The target is a bacterial protein of the MoaD/ThiS family, a group of small sulfur carriers with a ubiquitin-like fold.

Target sequence: MDRVRVEVMSWLSRYLDTGRPSRVILEQDVGDGTTVRQLLEEIASDNQEFREVLFDATTGRLSGHIGLILNGRFLELAGGLEAELKPGDVVRLMPGFSGG

Its site combines a largely hydrophobic patch (Met9, Trp11, Ile69, Phe74, Met94, Pro95 and Phe97) with polar residues including Glu7, Ser10, Arg14, Arg23 and Arg92. The binder is a 93-residue helical minibinder that meets this surface with its first two helices.

Starting binder: PSEEVRRLFREMFRILREALEYMLREPEVYRKAADRFDKLMYRTKEKQFRARRGEEKDEERLLRKLRELLREIEQLLRDVEEAEREAKRARGQ

A model of the two together, with the target as the first chain:
Amino acid sequence: MDRVRVEVMSWLSRYLDTGRPSRVILEQDVGDGTTVRQLLEEIASDNQEFREVLFDATTGRLSGHIGLILNGRFLELAGGLEAELKPGDVVRLMPGFSGG
Amino acid sequence: PSEEVRRLFREMFRILREALEYMLREPEVYRKAADRFDKLMYRTKEKQFRARRGEEKDEERLLRKLRELLREIEQLLRDVEEAEREAKRARGQ
């Protein structure tokens, strides 16, 4: 099974219907060529509130309120939302550091 | 929120980001600090969210709580810096 691990950190996990204020670990199937963007869209596919937190509706970019770490590197250093995922990759979603 | 409240949030997030950078350099440091980092990040973001929504009516009480939180965040940074140095010594020695 070709999967990636998605760690949704505690503040952000409130949007995932778990009823818990703790980290949530997801295992998500990925096919060849699946991008970070596609992964996030799949996680949010039936959760409009979560989608609205993740993405800036005007630009389609990751919201400034969200931080993403791919395999220990900040997303911008790992190729951005269009970076392709591989089985065994770890994606961490957390609140962003530049909220105003 | 006042300019001082905004400045404190900027400082706390700056330090939290720096702490995470140390944690990401060493898997052992990340493992040891991840829960503490997550809890501090949660508390900071929640207070920021509430302040933006105007849910904090007593600014002096808020400032006291933020300064306490900042000290905890500063201690996290010191601890992860030390842990990262120790992890490097164990690998490079």

Nothing here is measured: all structures and binding effects are computational predictions. Each round edits the parent sequence, meaning the best design so far, and is compared with it.

Round 1 makes F13L in the binder's first helix, where Phe13 packs against the target's Phe97. The variant's predicted affinity rises above that of the parent sequence. Leu13 still reaches Phe97, and binder Phe37 gains contact with target Met94. A smaller hydrophobic side chain may let the helices settle more closely. F13L is carried forward.

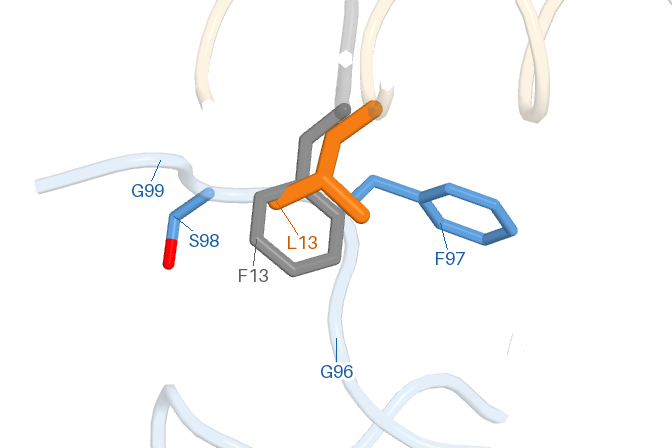
F13L near target Phe97, with the old side chain gray, the new one orange and target residues blue. Dashes in these pictures mark polar contacts in a single prediction; the discussion ignores those that don't recur across predictions.

Round 2 combines L24K and Y42H. Leu24, in the first helix, rests on target Ile69 and Gly72; Tyr42, in the second, lies against Ser10, Trp11 and Pro21. The pair is expected to weaken binding greatly, and no reliable complex emerges. A charge beside Ile69 or a smaller, more polar ring beside Trp11 could be responsible, but their effects cannot be separated. Both are dropped.

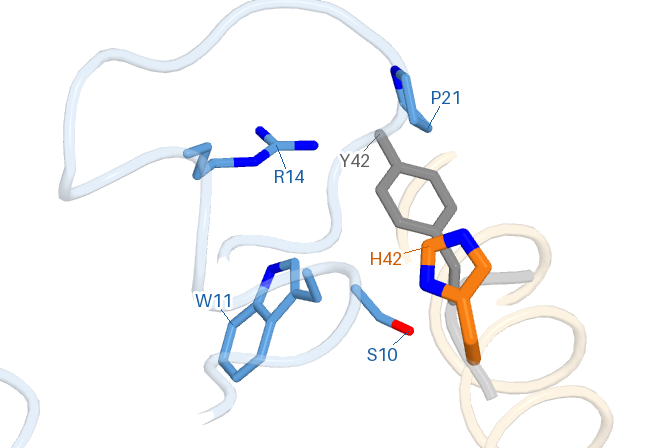
Y42H near target Ser10, Trp11 and Pro21.

Round 3 pairs F37Y with E46D in the second helix. Phe37 touches target Met9, Met94 and Phe97, while Glu46 hydrogen-bonds to Trp11 and forms a salt bridge with Arg14. With these edits, the binder's modelled hold loosens sharply, and its placement becomes uncertain. Burying a hydroxyl or shortening the acid might each be costly; this round cannot tell which. Neither is kept.

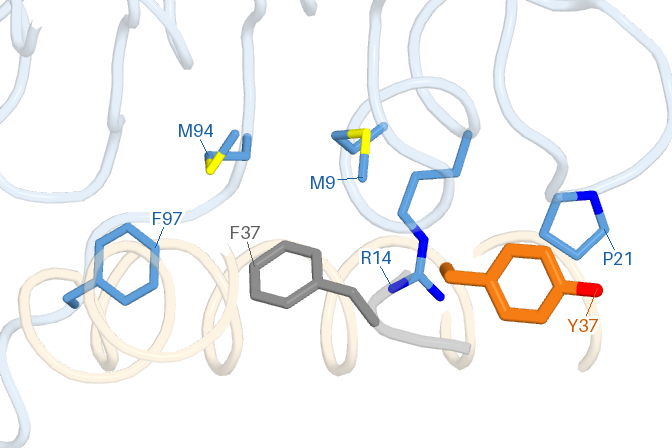
F37Y, laid onto the parent's pose, near target Met9, Met94 and Phe97.

Round 4 tries D38E. Binder Asp38 touches target Met9, Ser10 and Arg23, and hydrogen-bonds to Ser10's side chain and backbone. The thing to know about D38E is that it greatly weakens the predicted interaction. Glu38 keeps Met9 and forms a salt bridge with Arg23, but abandons Ser10. Binder Leu20 also loses Ile69, and Phe37 loses Met94. The longer acid probably overshoots a precise hydrogen-bonding site. Asp38 stays.

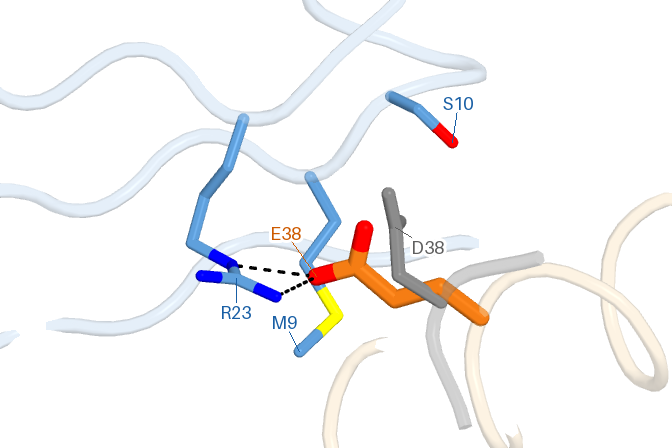
D38E near target Met9, Ser10 and Arg23.

Round 5 makes L24I, changing the leucine that sits on target Ile69 and Gly72. The variant's affinity is predicted to sink below the parent's. Ile24 keeps those partners and adds Arg73 and Phe74, yet binder Leu20 leaves Ile69 and Tyr30 loses its packing and hydrogen bond with Arg92. Branching close to the backbone may shift this end of the interface at its neighbours' expense. Leu24 stays.

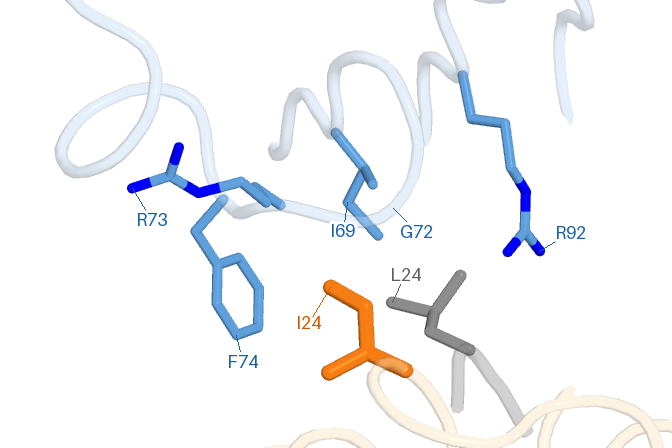
L24I near target Ile69, Gly72, Arg73, Phe74 and Arg92.

Round 6 tests E46D alone, shortening the binder acid that reaches target Trp11 and Arg14. It is expected to weaken binding severely, with no dependable binding arrangement. Since the charge is unchanged, shorter reach or aspartate's poorer fit in a helix is the likelier cause. This edit could account for round 3 by itself, leaving the effect of F37Y unknown. It is discarded.

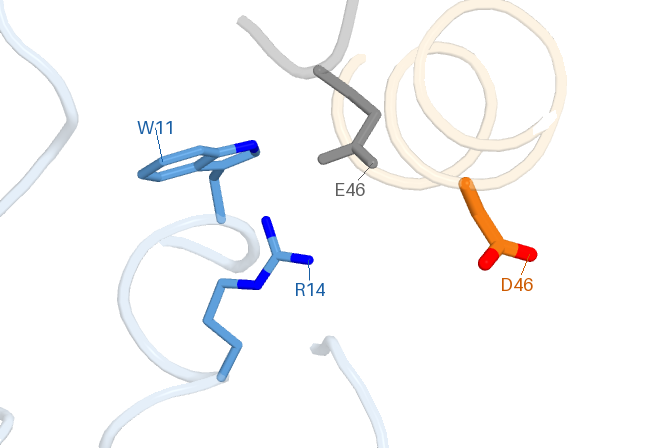
E46D, laid onto the parent's pose, near target Trp11 and Arg14.

Round 7 applies L13P to the binder leucine packed against target Phe97. With L13P, the computed hold on the target loosens markedly. Pro13 only grazes Phe97. Binder Leu24 picks up Phe74, but Asp38 loses packing against Ser10 and Arg23, and Glu46 loses its hydrogen bond to Trp11. Proline lacks a backbone hydrogen-bond donor and probably distorts the helix, with effects across the interface. Leu13 remains.

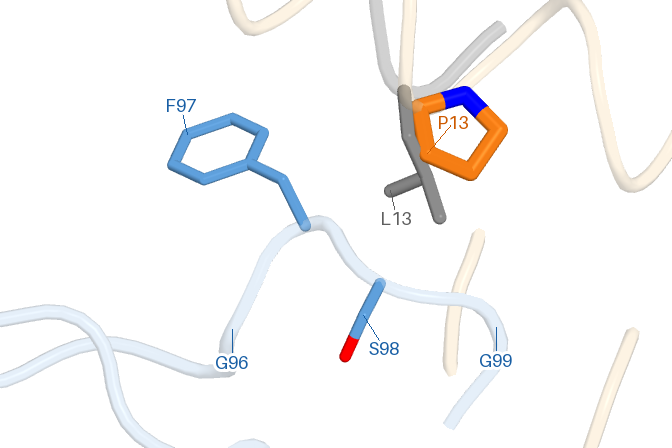
L13P near target Gly96, Phe97 and Ser98.

Round 8 joins M41F and E46Q in the second helix. Met41 lies on target Pro95 and Phe97, and Glu46 has its polar links to Trp11 and Arg14. The thing to know about this pair is that it strengthens the predicted interaction. Phe41 keeps methionine's partners and adds Met94, which Phe37 gives up. Gln46 packs against Trp11 without the hydrogen bond or salt bridge, and binder Lys45 loses its hydrogen bond to the Gly96 backbone.

The new ring may fill the hydrophobic patch better, while glutamine preserves the length that aspartate lacked. Neither edit can be credited alone, though the Arg14 salt bridge appears dispensable in this combination. Both enter the parent sequence.

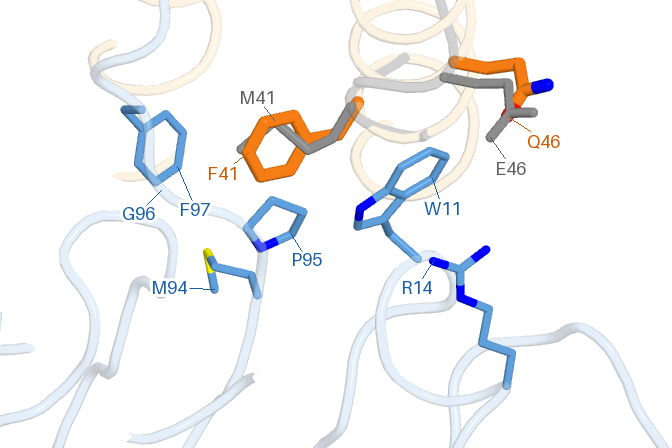
M41F and E46Q near target Trp11, Arg14, Met94, Pro95 and Phe97.

Round 9 makes E55L in a binder loop, where Glu55 has no lasting contact with the target. The variant's predicted affinity falls far below the parent's, and the complex is no longer well defined. Interface contacts do not explain this; a hydrophobic residue might unsettle the loop and the helices it connects. Glu55 is retained.

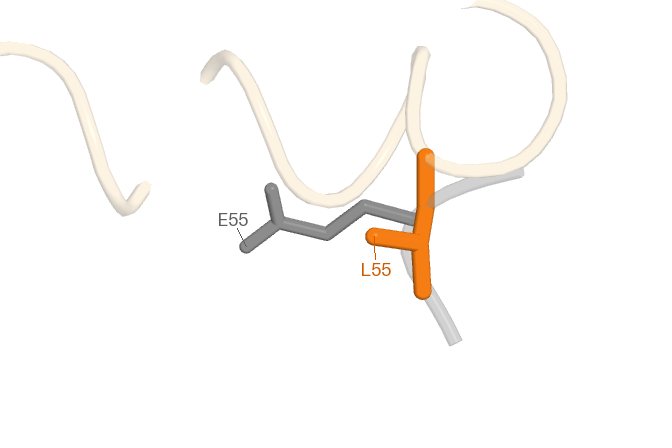
E55L, laid onto the parent's pose, with no target residue close enough to draw.

Round 10 tries M12L at a first-helix position that does not consistently touch the target. M12L is expected to leave binding about as is. Leu12 also stays clear of the target, and one helix-friendly hydrophobic residue probably substitutes readily for another here. The parent sequence keeps Met12.

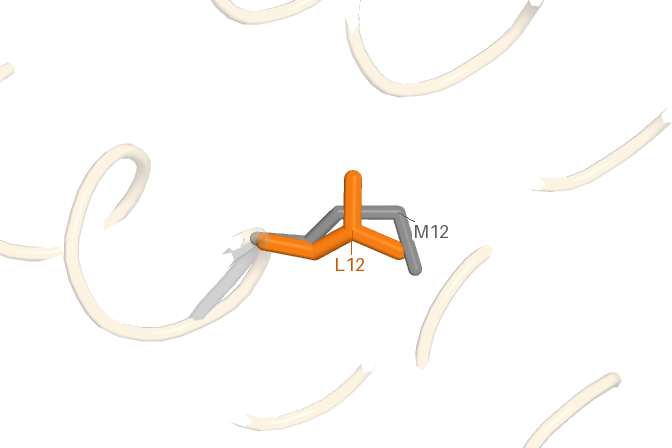
M12L, with no target residue close enough to draw.

Round 11 introduces R17E in the first helix, where Arg17 lies against target Phe74 and Phe97. With R17E, the predicted hold loosens drastically, leaving no trustworthy placement. Arginine offers aromatic rings a long aliphatic stem and a flat, positive tip, and the shorter, negative glutamate likely replaces neither. Arg17 stays.

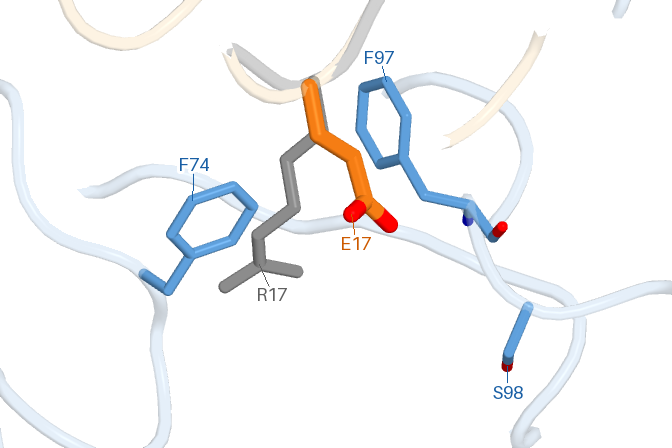
R17E, laid onto the parent's pose, near target Phe74 and Phe97.

Round 12 makes K45E in the second helix, where Lys45 packs against target Trp11 and Pro95. The thing to know about K45E is that it greatly weakens the computed interaction. The binder finds no convincing position. Lysine's long chain and positive charge plausibly suit the tryptophan ring better than a shorter acid does. The edit is dropped.

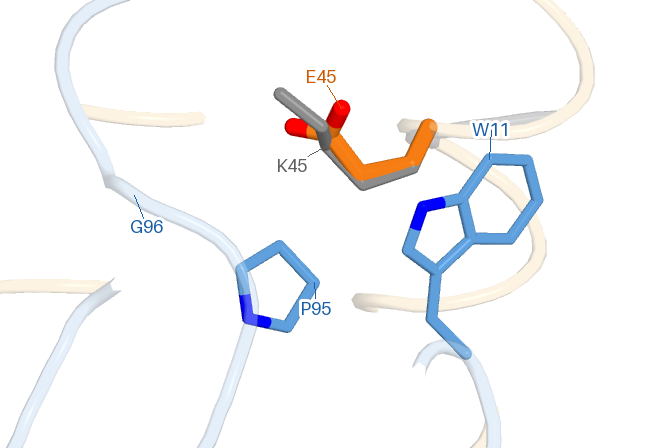
K45E, laid onto the parent's pose, near target Trp11 and Pro95.

Round 13 makes K65E in the binder's third helix, where Lys65 has no regular target partner. The variant's modelled affinity rises above the parent's. Glu65 has no partner either, although binder Phe37 regains Met94 and Gln46 loses Trp11. The contacts give no clear explanation; a change in the binder's internal charge balance is one possibility. K65E is carried forward.

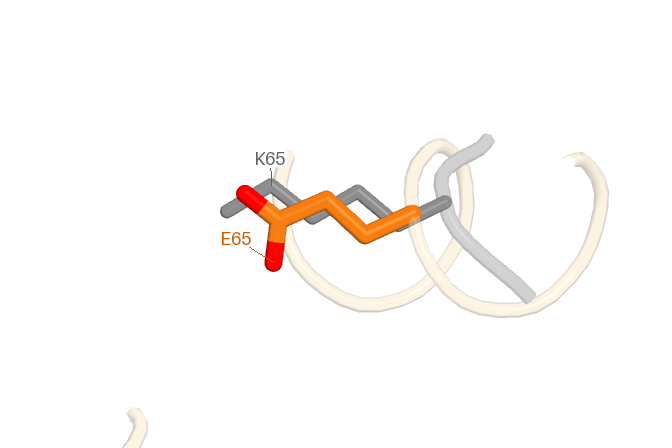
K65E, with no target residue close enough to draw.

Round 14 repeats K45E on the updated parent sequence, where Lys45 still touches target Trp11 and Pro95. It is again expected to weaken binding greatly. This time the contacts can be read: Glu45 keeps Pro95 but loses Trp11, and binder Phe37 leaves Met94. That supports the inference that lysine matters for how it meets the tryptophan. Lys45 stays.

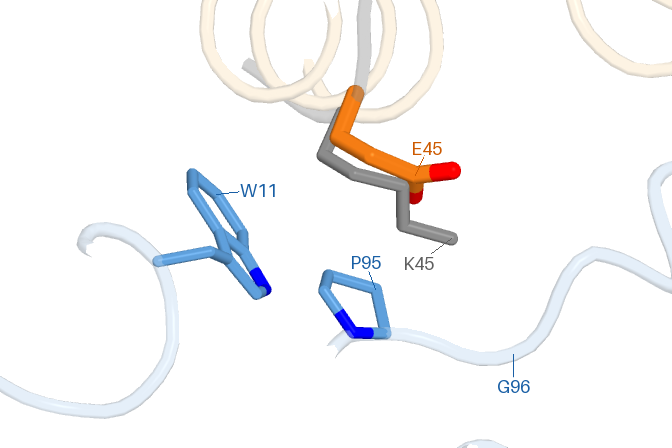
K45E near target Trp11, Pro95 and Gly96.

Round 15 tries K45F, putting a ring in place of the same lysine beside target Trp11 and Pro95. With K45F, the modelled hold loosens, though not as severely as with glutamate. Phe45 retains both partners, but binder Leu16 loses Phe97 and Phe37 loses Met94. Touching Trp11 seems insufficient, and lysine's flexibility or positive charge may also count. The edit is not kept.

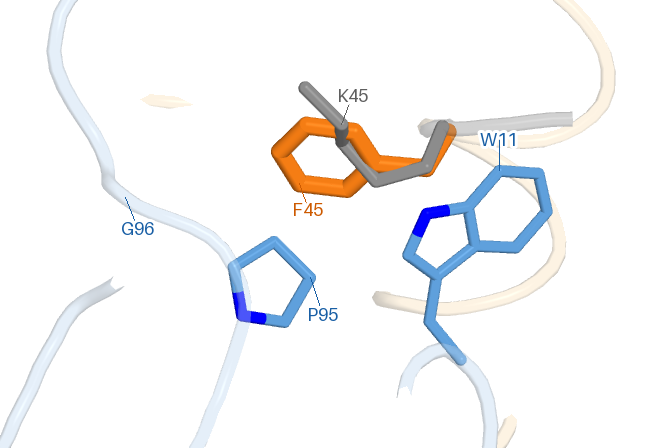
K45F near target Trp11, Pro95 and Gly96.

Round 16 makes Y30M in the second helix, where Tyr30 packs against and hydrogen-bonds to target Glu7 and Arg92. The thing to know about Y30M is that it greatly weakens the predicted interaction. Met30 keeps only the packing on Arg92. Binder Leu16, Leu24 and Phe37 lose Phe97, Arg92 and Met94 respectively, while Lys45 regains its Gly96 hydrogen bond and Gln46 returns to Trp11. Tyrosine's ring and hydroxyl probably anchor this end of the interface. Tyr30 stays.

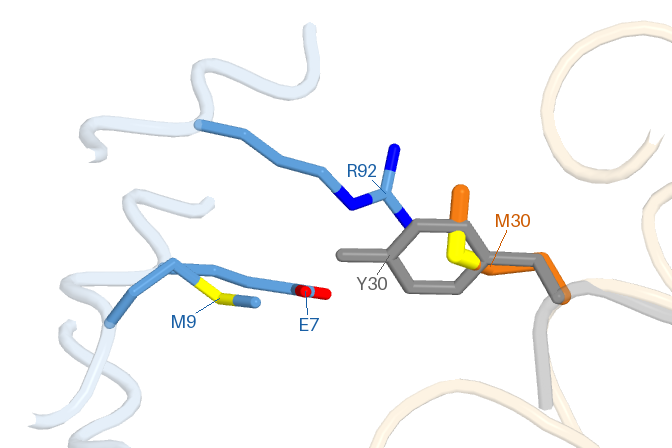
Y30M near target Glu7, Met9 and Arg92.

The best design overall comes from round 13 and carries F13L, M41F, E46Q and K65E. Its modelled interface is well defined, and it is predicted to bind far better than the starting design.

Final binder: PSEEVRRLFREMLRILREALEYMLREPEVYRKAADRFDKLFYRTKQKQFRARRGEEKDEERLLRELRELLREIEQLLRDVEEAEREAKRARGQ

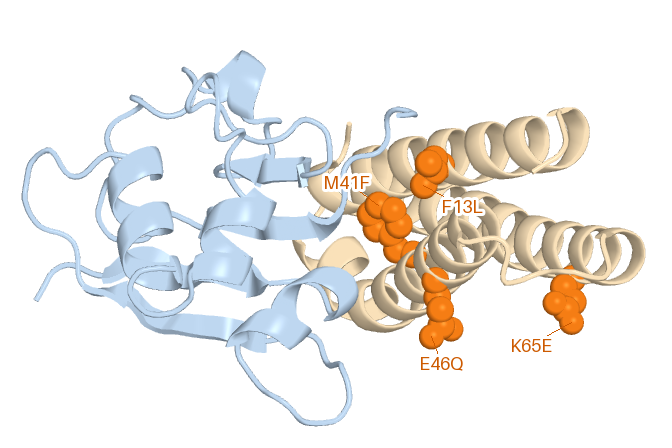
The final complex, with the target pale blue, the binder pale orange and side chains that differ from the start as orange spheres.

The predictions favor a binder that covers the target's Phe97, Met94, Pro95 and Ile69 with well-fitted hydrophobic side chains. Leucine is preferred at binder positions 13 and 24, and Phe41 is favored together with Gln46. Leu16, Leu20 and Phe37 complete this core, while Tyr42 and Phe49 meet Trp11, though none of these is tested alone. Around the core, the predictions favor long, positive side chains against aromatic rings: Arg17 on Phe74 and Phe97, and Lys45 on Trp11. They also favor exact polar partners, with the short Asp38 bonding to Ser10 and Tyr30 to Glu7 and Arg92.

They disfavor glutamate at binder positions 17, 38 and 45, aspartate at 46, proline at 13, isoleucine at 24, methionine at 30 and phenylalanine at 45. Away from the target, they prefer glutamate to leucine at 55 and to lysine at 65. An added contact or salt bridge tends not to pay when neighbouring residues lose their own partners.